Recognition of an archaeal ribonuclease P protein by a nanobody

A tyrosine stands on a helix of ribonuclease P protein component 1, from a Euryarchaeota archaeon, among loops bearing hydrophobic and charged side chains. The surface around it is the site for the nanobody examined here. Every structure and binding effect described, however plausible, is a prediction and has not been measured.

The target, possibly one domain of the full protein, is: MISIMHMPWIGRELEVIGSFDPTYVGRKGLVVEETQRTLTINEEGRKICLPKQEINFKIDQEDVIIKGSYVLQRSEDRIHRKYRS

The starting nanobody is: EVQLVESGGGLVQAGDSLRLSCTASGRTLSEYTSAWFRQAPGKEREFVSVINWYDGDTDYADSVRGRFSISADSAKNTVYLQMNSLKPEDTAVYYCAVINTLGPPGGVAESEVSHWGQGTQVTVSS

Structure prediction before any mutation:
Amino acid sequence: MISIMHMPWIGRELEVIGSFDPTYVGRKGLVVEETQRTLTINEEGRKICLPKQEINFKIDQEDVIIKGSYVLQRSEDRIHRKYRS
Amino acid sequence: EVQLVESGGGLVQAGDSLRLSCTASGRTLSEYTSAWFRQAPGKEREFVSVINWYDGDTDYADSVRGRFSISADSAKNTVYLQMNSLKPEDTAVYYCAVINTLGPPGGVAESEVSHWGQGTQVTVSS
């Protein structure tokens, strides 16, 4: 099974589970853009740009929580990252 | 139902090596973070080592750095702890742990653990 970490997130649902900025907590919507430092979601027709460094989030129905500070990289770099052996 | 089963514990002498294994059922470990903790008699459970399955990054408690090595085998759904140059102070029950949060492989707090194994005893005699 391919980990969600090795998949594109555009078009998938993102939910912010935690943040030091409480205004981000609970934001939920389809990812429309991923940059090195941000994830932009469409929440009920409104685009919200989320700084990766400040959020912990889930993608779709996966139970893993991703610390955004761990994925400060372009989408293609995250998807193709090699396991360090 | 997630179960973590540790094995490989035992009685050894100082300077010996042991390899612990932790095999999961009911969950594919390769989507998460795996860790080892240990609890010596009369002490609080302490962090030993962590591995992020996503990229294989690891971290260790200072007391074991250079002597212990954590590794993972996704085909067997198993995480290992290779313990070299064992000392009497390494005597403890060793616990496998799963953390549902993927983050930098810094030290892991007990409060972050989503599931624990039953533990395996390691006893190091002088």
């Amino acid at each position: 099974m391919i980990s969600i970490m090795h998949m594109p997130w555009i078009g998938r649902e993102l939910e912010v589970i935690g943040s030091f900025d409480p205004t981000y907590v609970g934001r939920k919507g389809l990812v429309v853009e991923e940059t090195q430092r941000t994830l932009t979601i469409n929440e009920e027709g409104r685009k919200i740009c989320l700084p990766k460094q400040e959020i912990n989030f889930k993608i779709d129905q996966e139970d893993v929580i991703i610390k955004g500070s761990y994925v400060l990289q372009r989408s293609e770099d995250r998807i193709h990252r090699k396991y360090r052996s | 139902e997630v179960q973590l089963v540790e094995s490989g514990g035992g009685l050894v002498q100082a300077g010996d090596s042991l390899r612990l294994s932790c095999t999961a059922s009911g969950r594919t470990l390769s989507e998460y973070t795996s860790a080892w903790f240990r609890q010596a008699p009369g002490k609080e459970r302490e962090f030993v080592s962590v591995i992020n399955w996503y990229d294989g990054d690891t971290d260790y408690a200072d007391s074991v750095r250079g002597r212990f090595s954590i590794s993972a085998d996704s085909a067997k759904n198993t995480v290992y702890l290779q313990m070299n140059s064992l000392k009497p102070e390494d005597t403890a029950v060793y616990y496998c742990a799963v953390i549902n949060t993927l983050g930098p492989p810094g030290g892991v707090a007990e409060s972050e653990v989503s599931h624990w194994g039953q533990g395996t005893q390691v006893t190091v005699s002088s």

Residues are numbered sequentially along each chain, not by an antibody convention. The nanobody's CDR1 loop meets target Asp63 and Val64. CDR2 reaches the helical tyrosine, Tyr70, along with Arg81 and Arg84, while CDR3 runs beside target residues 65 to 67 and also contacts Tyr70. Each mutant is made from the best design so far, the incumbent, and compared with it.

G107P replaces a CDR3 glycine that has no steady contact with the target. The mutant is predicted to bind worse, and its position on the target is uncertain. Proline restricts backbone angles that glycine leaves open, so the cost may lie in the shape of the loop.

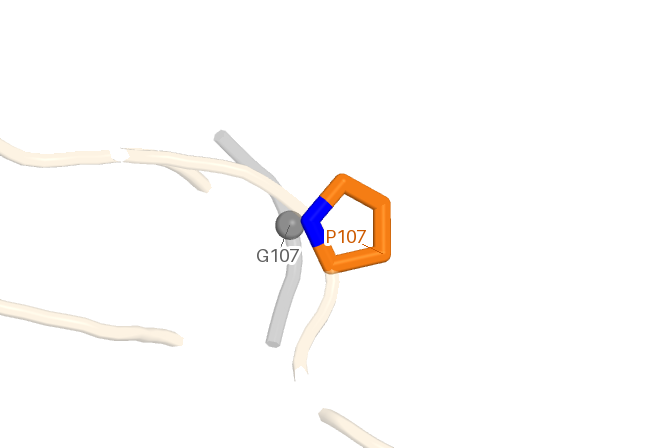
G107P, with no target residue near enough to draw; close-ups show the old side chain in gray, the new in orange and target residues in blue. Only one of the repeated predictions is pictured each time, with dashes for its possible hydrogen bonds; the description keeps to bonds found in a majority of the models.

P104V changes the CDR3 proline that rests against target Tyr70. This mutant scores below the incumbent. No reliable complex emerges, but proline both stiffens a loop and stacks well on aromatic rings, and valine may reproduce neither property.

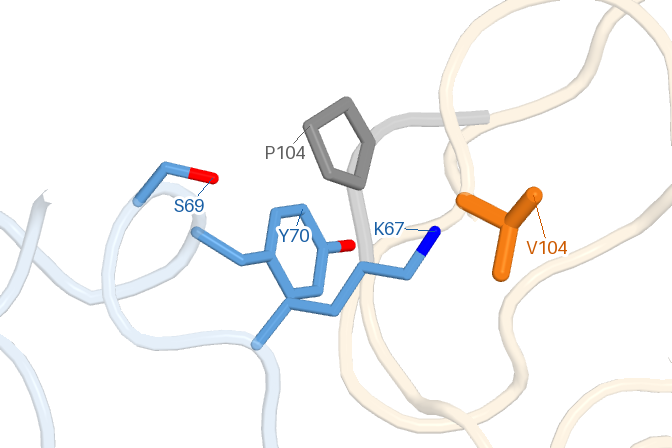
P104V, laid onto the earlier design's pose, with target Lys67, Ser69 and Tyr70.

L102D concerns a CDR3 leucine whose side chain lies against target Met5, Val64 and Tyr70, and whose backbone hydrogen bonds to those of Ile65 and Lys67. The mutation is computed to be unfavorable and leaves the binding mode unresolved. A carboxylate would probably have to shed water among these nonpolar neighbors with little in return.

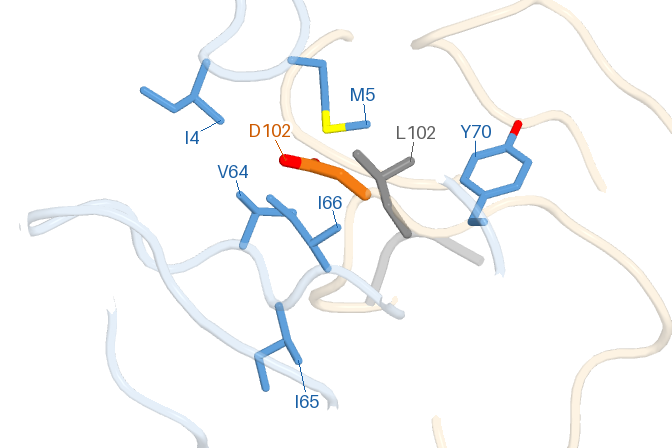
L102D, laid onto the earlier design's pose, with target Met5, Val64, Ile65 and Tyr70.

G103D adds an acidic side chain where a CDR3 glycine just grazes target Lys67 and Tyr70. The result is expected to be a weaker binder, with no dependable placement. Although the lysine offers an opposite charge, the loop may need glycine's small size or backbone freedom here.

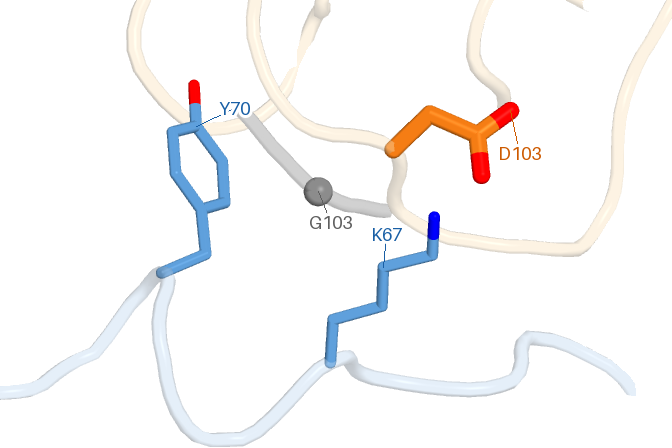
G103D, laid onto the earlier design's pose, with target Lys67 and Tyr70.

In CDR2, Y54L replaces a tyrosine that nestles among target Met5, His6, Tyr70 and Arg81 and hydrogen bonds to the backbone of Arg78. The mutant is predicted to bind worse and cannot be positioned with confidence. Leucine is hydrophobic but has neither the flat ring nor the hydroxyl, and this partly polar surface plausibly uses both.

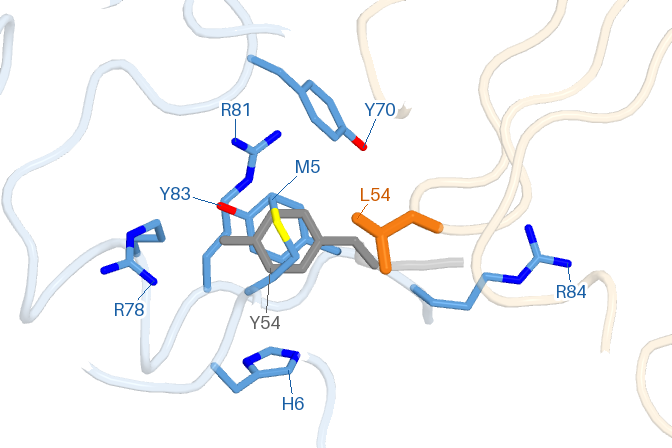
Y54L with target Met5, His6, Tyr70, Arg78 and Arg81.

E31R/D57N/T101F alters every CDR. Glu31 sits near the like charge of target Glu62, Asp57 forms salt bridges with target Arg81 and Arg84, and Thr101 leans on target Ile65 and Lys67. The combination scores below the incumbent and yields no trustworthy complex. Any relief of charge repulsion might be outweighed by lost salt bridges or the bulky phenylalanine, but the effects cannot be separated.

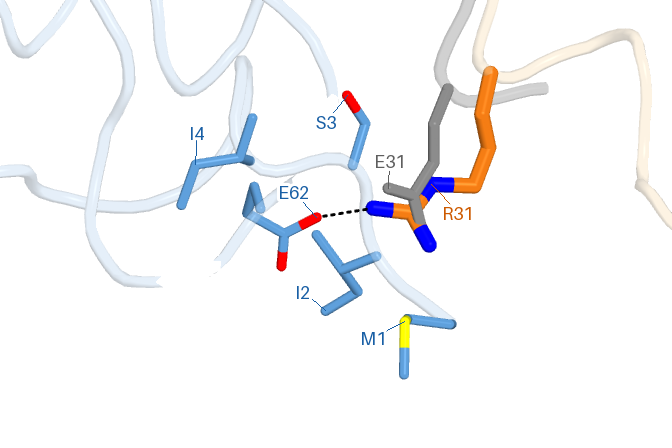
E31R, from the triple mutant, with target Met1, Ile2, Ser3 and Glu62.

R27K exchanges one cation for another in CDR1, where the arginine forms a salt bridge with target Asp63. The mutant is predicted to bind better and becomes the incumbent. Lysine keeps the bridge, while elsewhere the nanobody's Asp57 loses its pairing with target Arg81. A positive charge suits Asp63 in either form, and the contacts do not explain the gain.

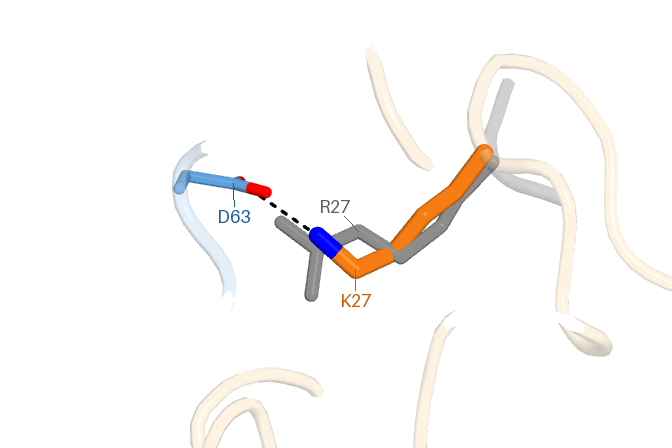
R27K with target Asp63.

N52Q lengthens a CDR2 amide that touches target Tyr70 and hydrogen bonds to it. The mutation is computed to be favorable and is carried forward with R27K. Gln52 stays against the tyrosine but gives up the hydrogen bond, which thus appears dispensable. The extra methylene may let the side chain lie more comfortably along the ring.

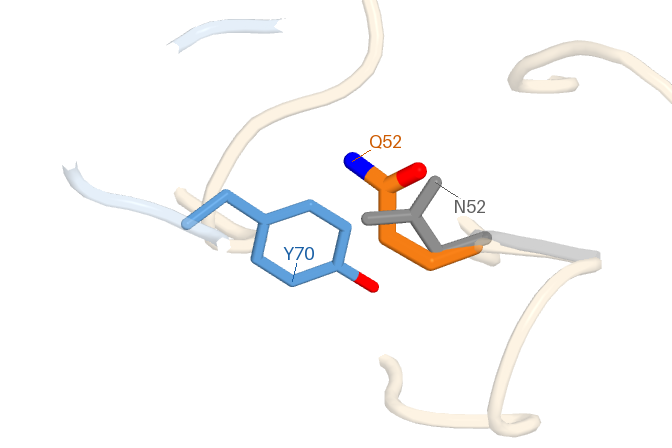
N52Q with target Tyr70.

T101I substitutes a larger, nonpolar branched residue for the CDR3 threonine lying against target Ile65 and Lys67. The mutant scores far below the incumbent. Ile101 retains only the lysine contact, and over in CDR2, Asp55 loses its backbone hydrogen bond to target Arg84. A change at that distance suggests that the nanobody sits differently in this mutant, though the cause is unclear.

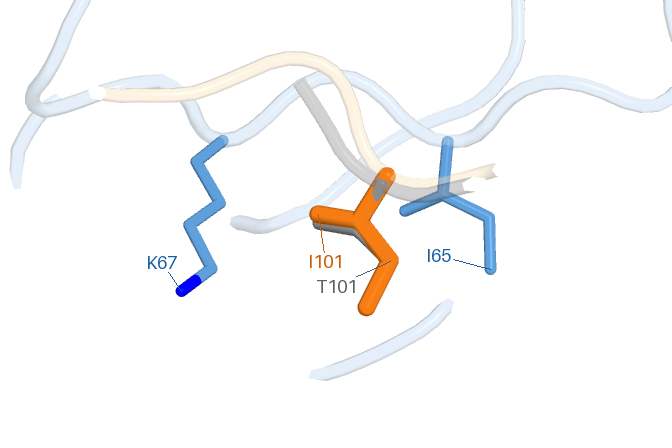
T101I with target Ile65 and Lys67.

Y54H puts a smaller ring in place of the CDR2 tyrosine that spans target Met5, His6, Tyr70, Arg78 and Arg81. It is expected to give a much weaker binder. His54 touches target Met5, Tyr70 and Tyr83 and hydrogen bonds to His6 and Tyr70, and the nanobody's Gln52 also gains a bond to Tyr70. However, the link to Arg78 disappears, residues 54 and 55 no longer lie against Arg81, and Asp55 loses its backbone bond to Arg84. New polar contacts apparently cannot replace tyrosine's reach, which leucine also lacks.

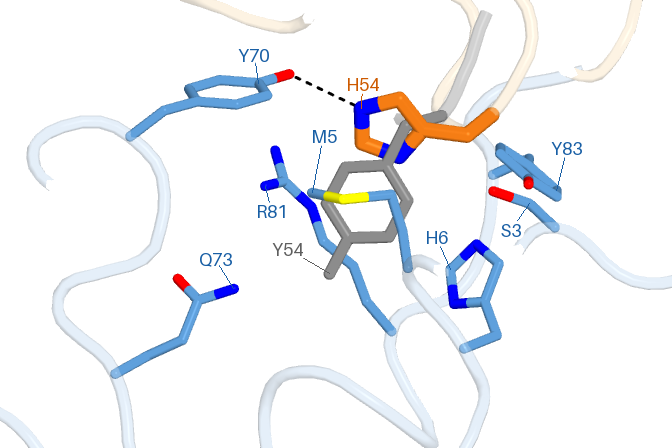
Y54H with target Met5, His6, Tyr70, Arg81 and Tyr83.

P104V is now made in the R27K/N52Q background, again removing the proline beside target Tyr70. The mutant is predicted to bind far worse. Val104 only brushes target Lys67. The nanobody's Pro105 takes up contact with Tyr70 and its Tyr54 gains a backbone hydrogen bond to His6, but Leu102 comes away from Tyr70. Pro104 therefore seems to position its neighbors as well as itself.

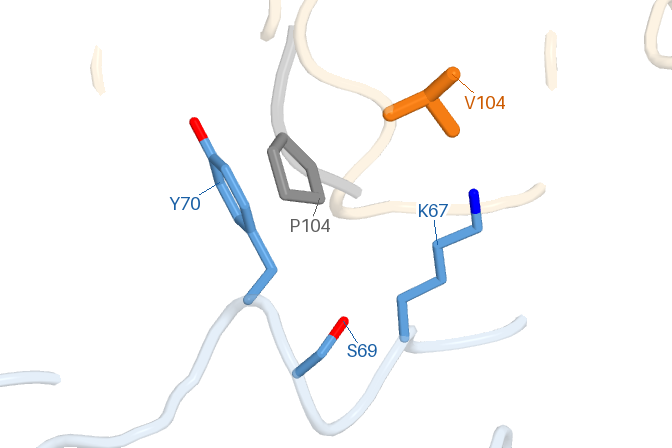
P104V with target Lys67, Ser69 and Tyr70.

P104Y sets an aromatic side chain where the same proline meets target Tyr70. The mutation is computed to be strongly unfavorable, and no convincing arrangement is found. Even a residue capable of ring stacking seems unable to stand in for proline's compact shape and constrained backbone.

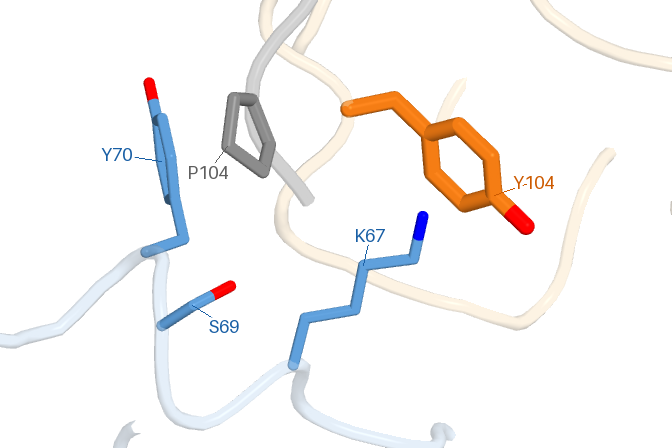
P104Y with target Lys67, Ser69 and Tyr70.

G56Y/N100L/P104L changes a CDR2 glycine lightly touching target Tyr83 and Arg84, a CDR3 asparagine whose backbone bonds to that of target Ile65, and the proline at Tyr70. The mutant scores far below the incumbent, with its binding mode undefined. Earlier results make the loss of proline a suspect, but the other mutations may contribute.

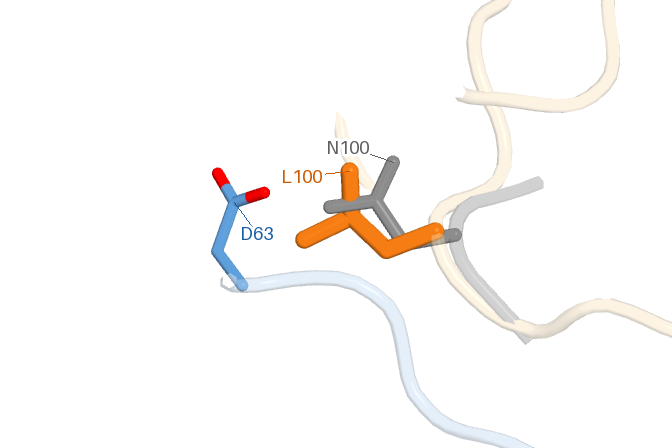
N100L, from the triple mutant, with target Asp63.

D57S removes the CDR2 carboxylate that pairs with target Arg84. Predicted binding is about the same, and the incumbent stays. Ser57 makes only a glancing contact with target Tyr70, against which the nanobody's Asp55 now also settles. The salt bridge may be worth little, as is common for charge pairs exposed to water, or the new contact may offset its loss.

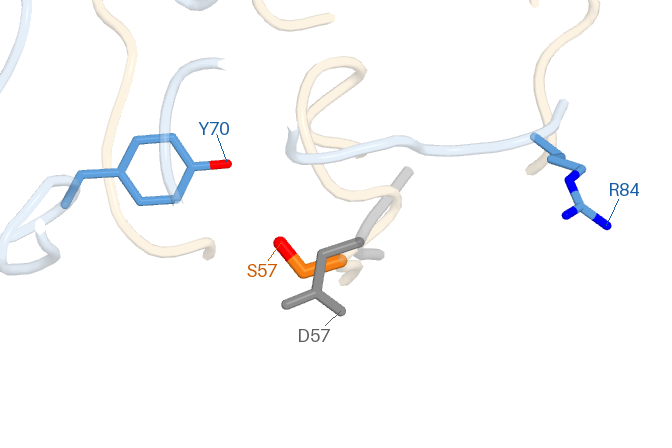
D57S with target Tyr70 and Arg84.

W53I/D55W/P104W replaces a CDR2 tryptophan that skims target Tyr83, the proline at target Tyr70, and Asp55. That aspartate hydrogen bonds to Tyr70, lies against Arg81 in a salt bridge, and makes a backbone bond to Arg84. The mutant is expected to be a far weaker binder and has no well-defined position. Losing the charge and placing two large rings near Tyr70 could each do harm, and no single mutation can be blamed.

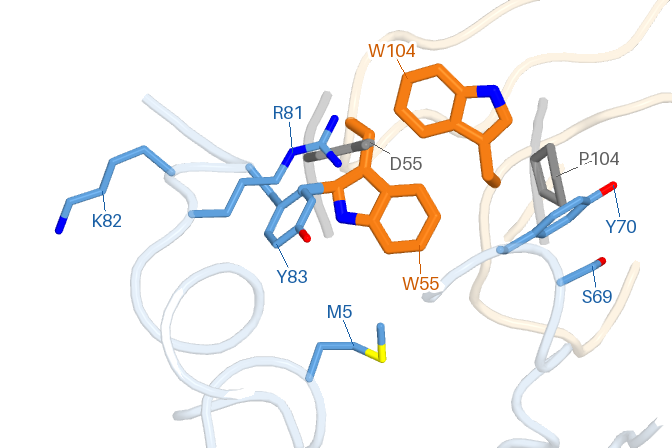
D55W and P104W, from the triple mutant, with target Met5, Tyr70, Arg81 and Tyr83.

G103M gives a flexible, uncharged side chain to the glycine bordering target Lys67 and Tyr70. It is computed to be highly unfavorable, and the complex is again uncertain. Since aspartate also scores below glycine, limited room or backbone geometry is a likelier explanation than charge.

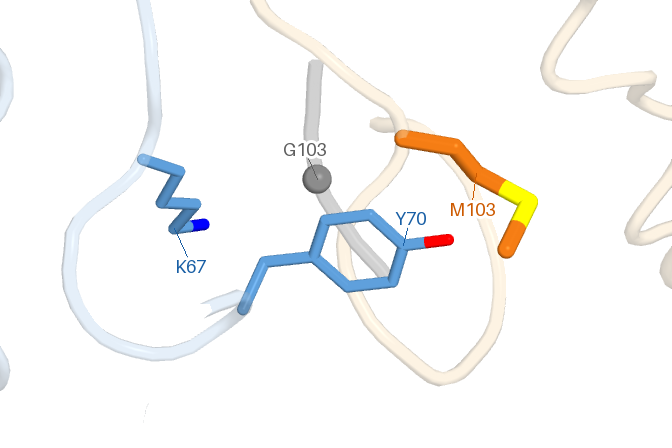
G103M with target Lys67 and Tyr70.

T101Q introduces a longer polar residue where threonine meets target Ile65 and Lys67. The mutant is predicted to bind much worse. Gln101 preserves both contacts, although the nanobody's Asp57 loses its salt bridge to target Arg84. D57S gives up that bridge with no evident cost, so the contacts leave this result unexplained.

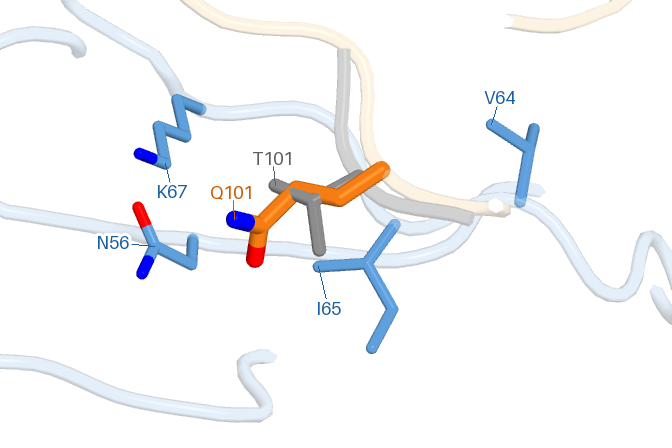
T101Q with target Asn56, Val64, Ile65 and Lys67.

D57S/T101F/G103V combines changes to the aspartate paired with target Arg84, the threonine at Ile65 and Lys67, and the glycine near Lys67 and Tyr70. It scores far below the incumbent and cannot be reliably placed. D57S alone is roughly neutral, which points toward the added bulk in CDR3 without distinguishing between those mutations.

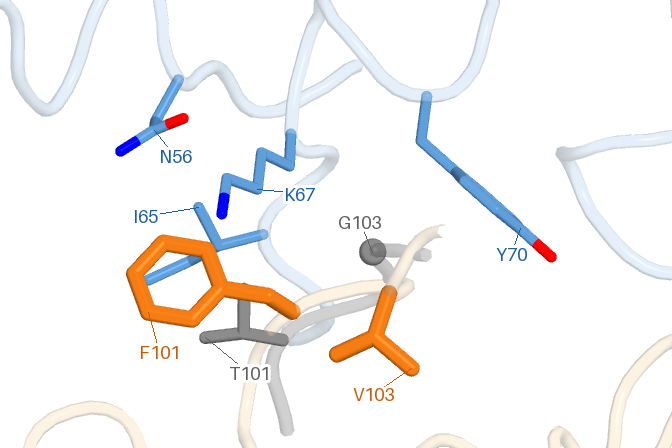
T101F and G103V, from the triple mutant, with target Ile65, Lys67 and Tyr70.

E31N/T101I/L102I changes the CDR1 glutamate near target Glu62, the threonine against Ile65 and Lys67, and the leucine among Met5, Val64 and Tyr70. The mutant is expected to be a stronger binder and becomes the incumbent. Asn31 removes the like-charge pairing and lightly touches target Met1, Ile2, Ser3 and Val64. Ile101 again contacts just Lys67, while Ile102 keeps the leucine's nonpolar partners and backbone bonds. Reduced repulsion or a better fit at 102 may help, but neither is tested separately. T101I alone scores far below its parent, so it is either offset here or behaves differently beside Ile102.

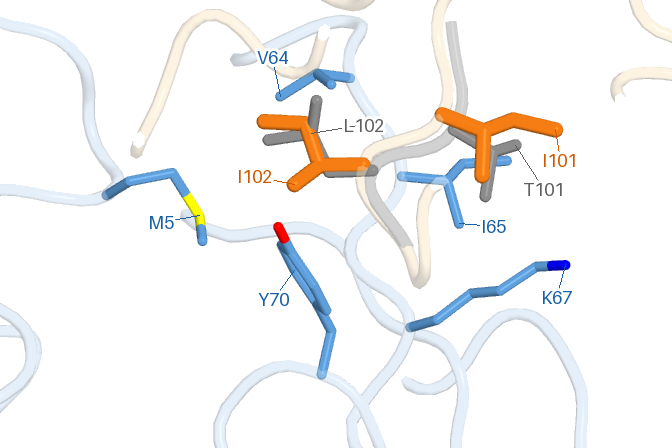
T101I and L102I, from the triple mutant, with target Met5, Val64, Ile65, Lys67 and Tyr70.

The best design overall is thus R27K/E31N/N52Q/T101I/L102I. It is predicted to bind far better than the starting nanobody, and its interface is modelled with confidence.

Its sequence is: EVQLVESGGGLVQAGDSLRLSCTASGKTLSNYTSAWFRQAPGKEREFVSVIQWYDGDTDYADSVRGRFSISADSAKNTVYLQMNSLKPEDTAVYYCAVINIIGPPGGVAESEVSHWGQGTQVTVSS

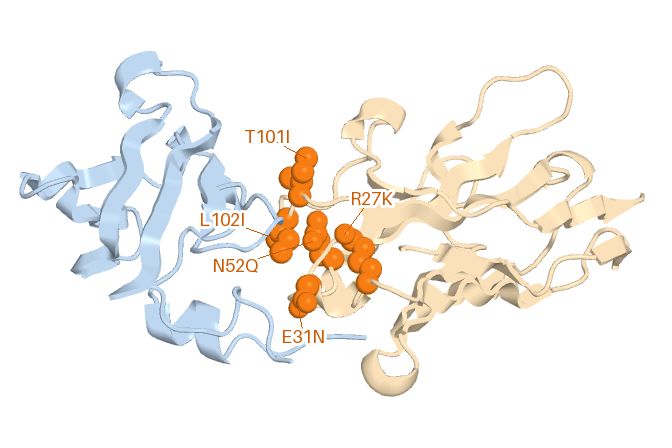
The final complex, with the target in pale blue, the nanobody in pale orange and the side chains that differ from the start as orange spheres.

The predictions favor a binder that surrounds target Tyr70, here with Gln52, Tyr54, Asp55, Ile102 and Pro104. Position 54 is best served by tyrosine, whose ring lies among target Met5, His6, Tyr70 and Arg81 while the residue also hydrogen bonds to Gln73 and the Arg78 backbone. Position 102 suits a branched hydrophobic side chain against target Met5 and Val64, with the backbone of residues 100 and 102 bonded to target Ile65 and Lys67. Glycine at 103 and 107 and proline at 104 are preferred, probably because they shape that loop.

Around this center, the favored design pairs Lys27 and Tyr32 with target Asp63 and Asp55 with target Arg81, though the roles of Tyr32 and Asp55 are not tested singly. It has a neutral residue at 31, near target Glu62, and the charge at 57 appears optional. The predictions argue against an acid at 102, leucine or histidine at 54, a side chain at 103 and replacement of Pro104. At 101 they favor keeping threonine over a lone change, with isoleucine accommodated only in the company of Asn31 and Ile102.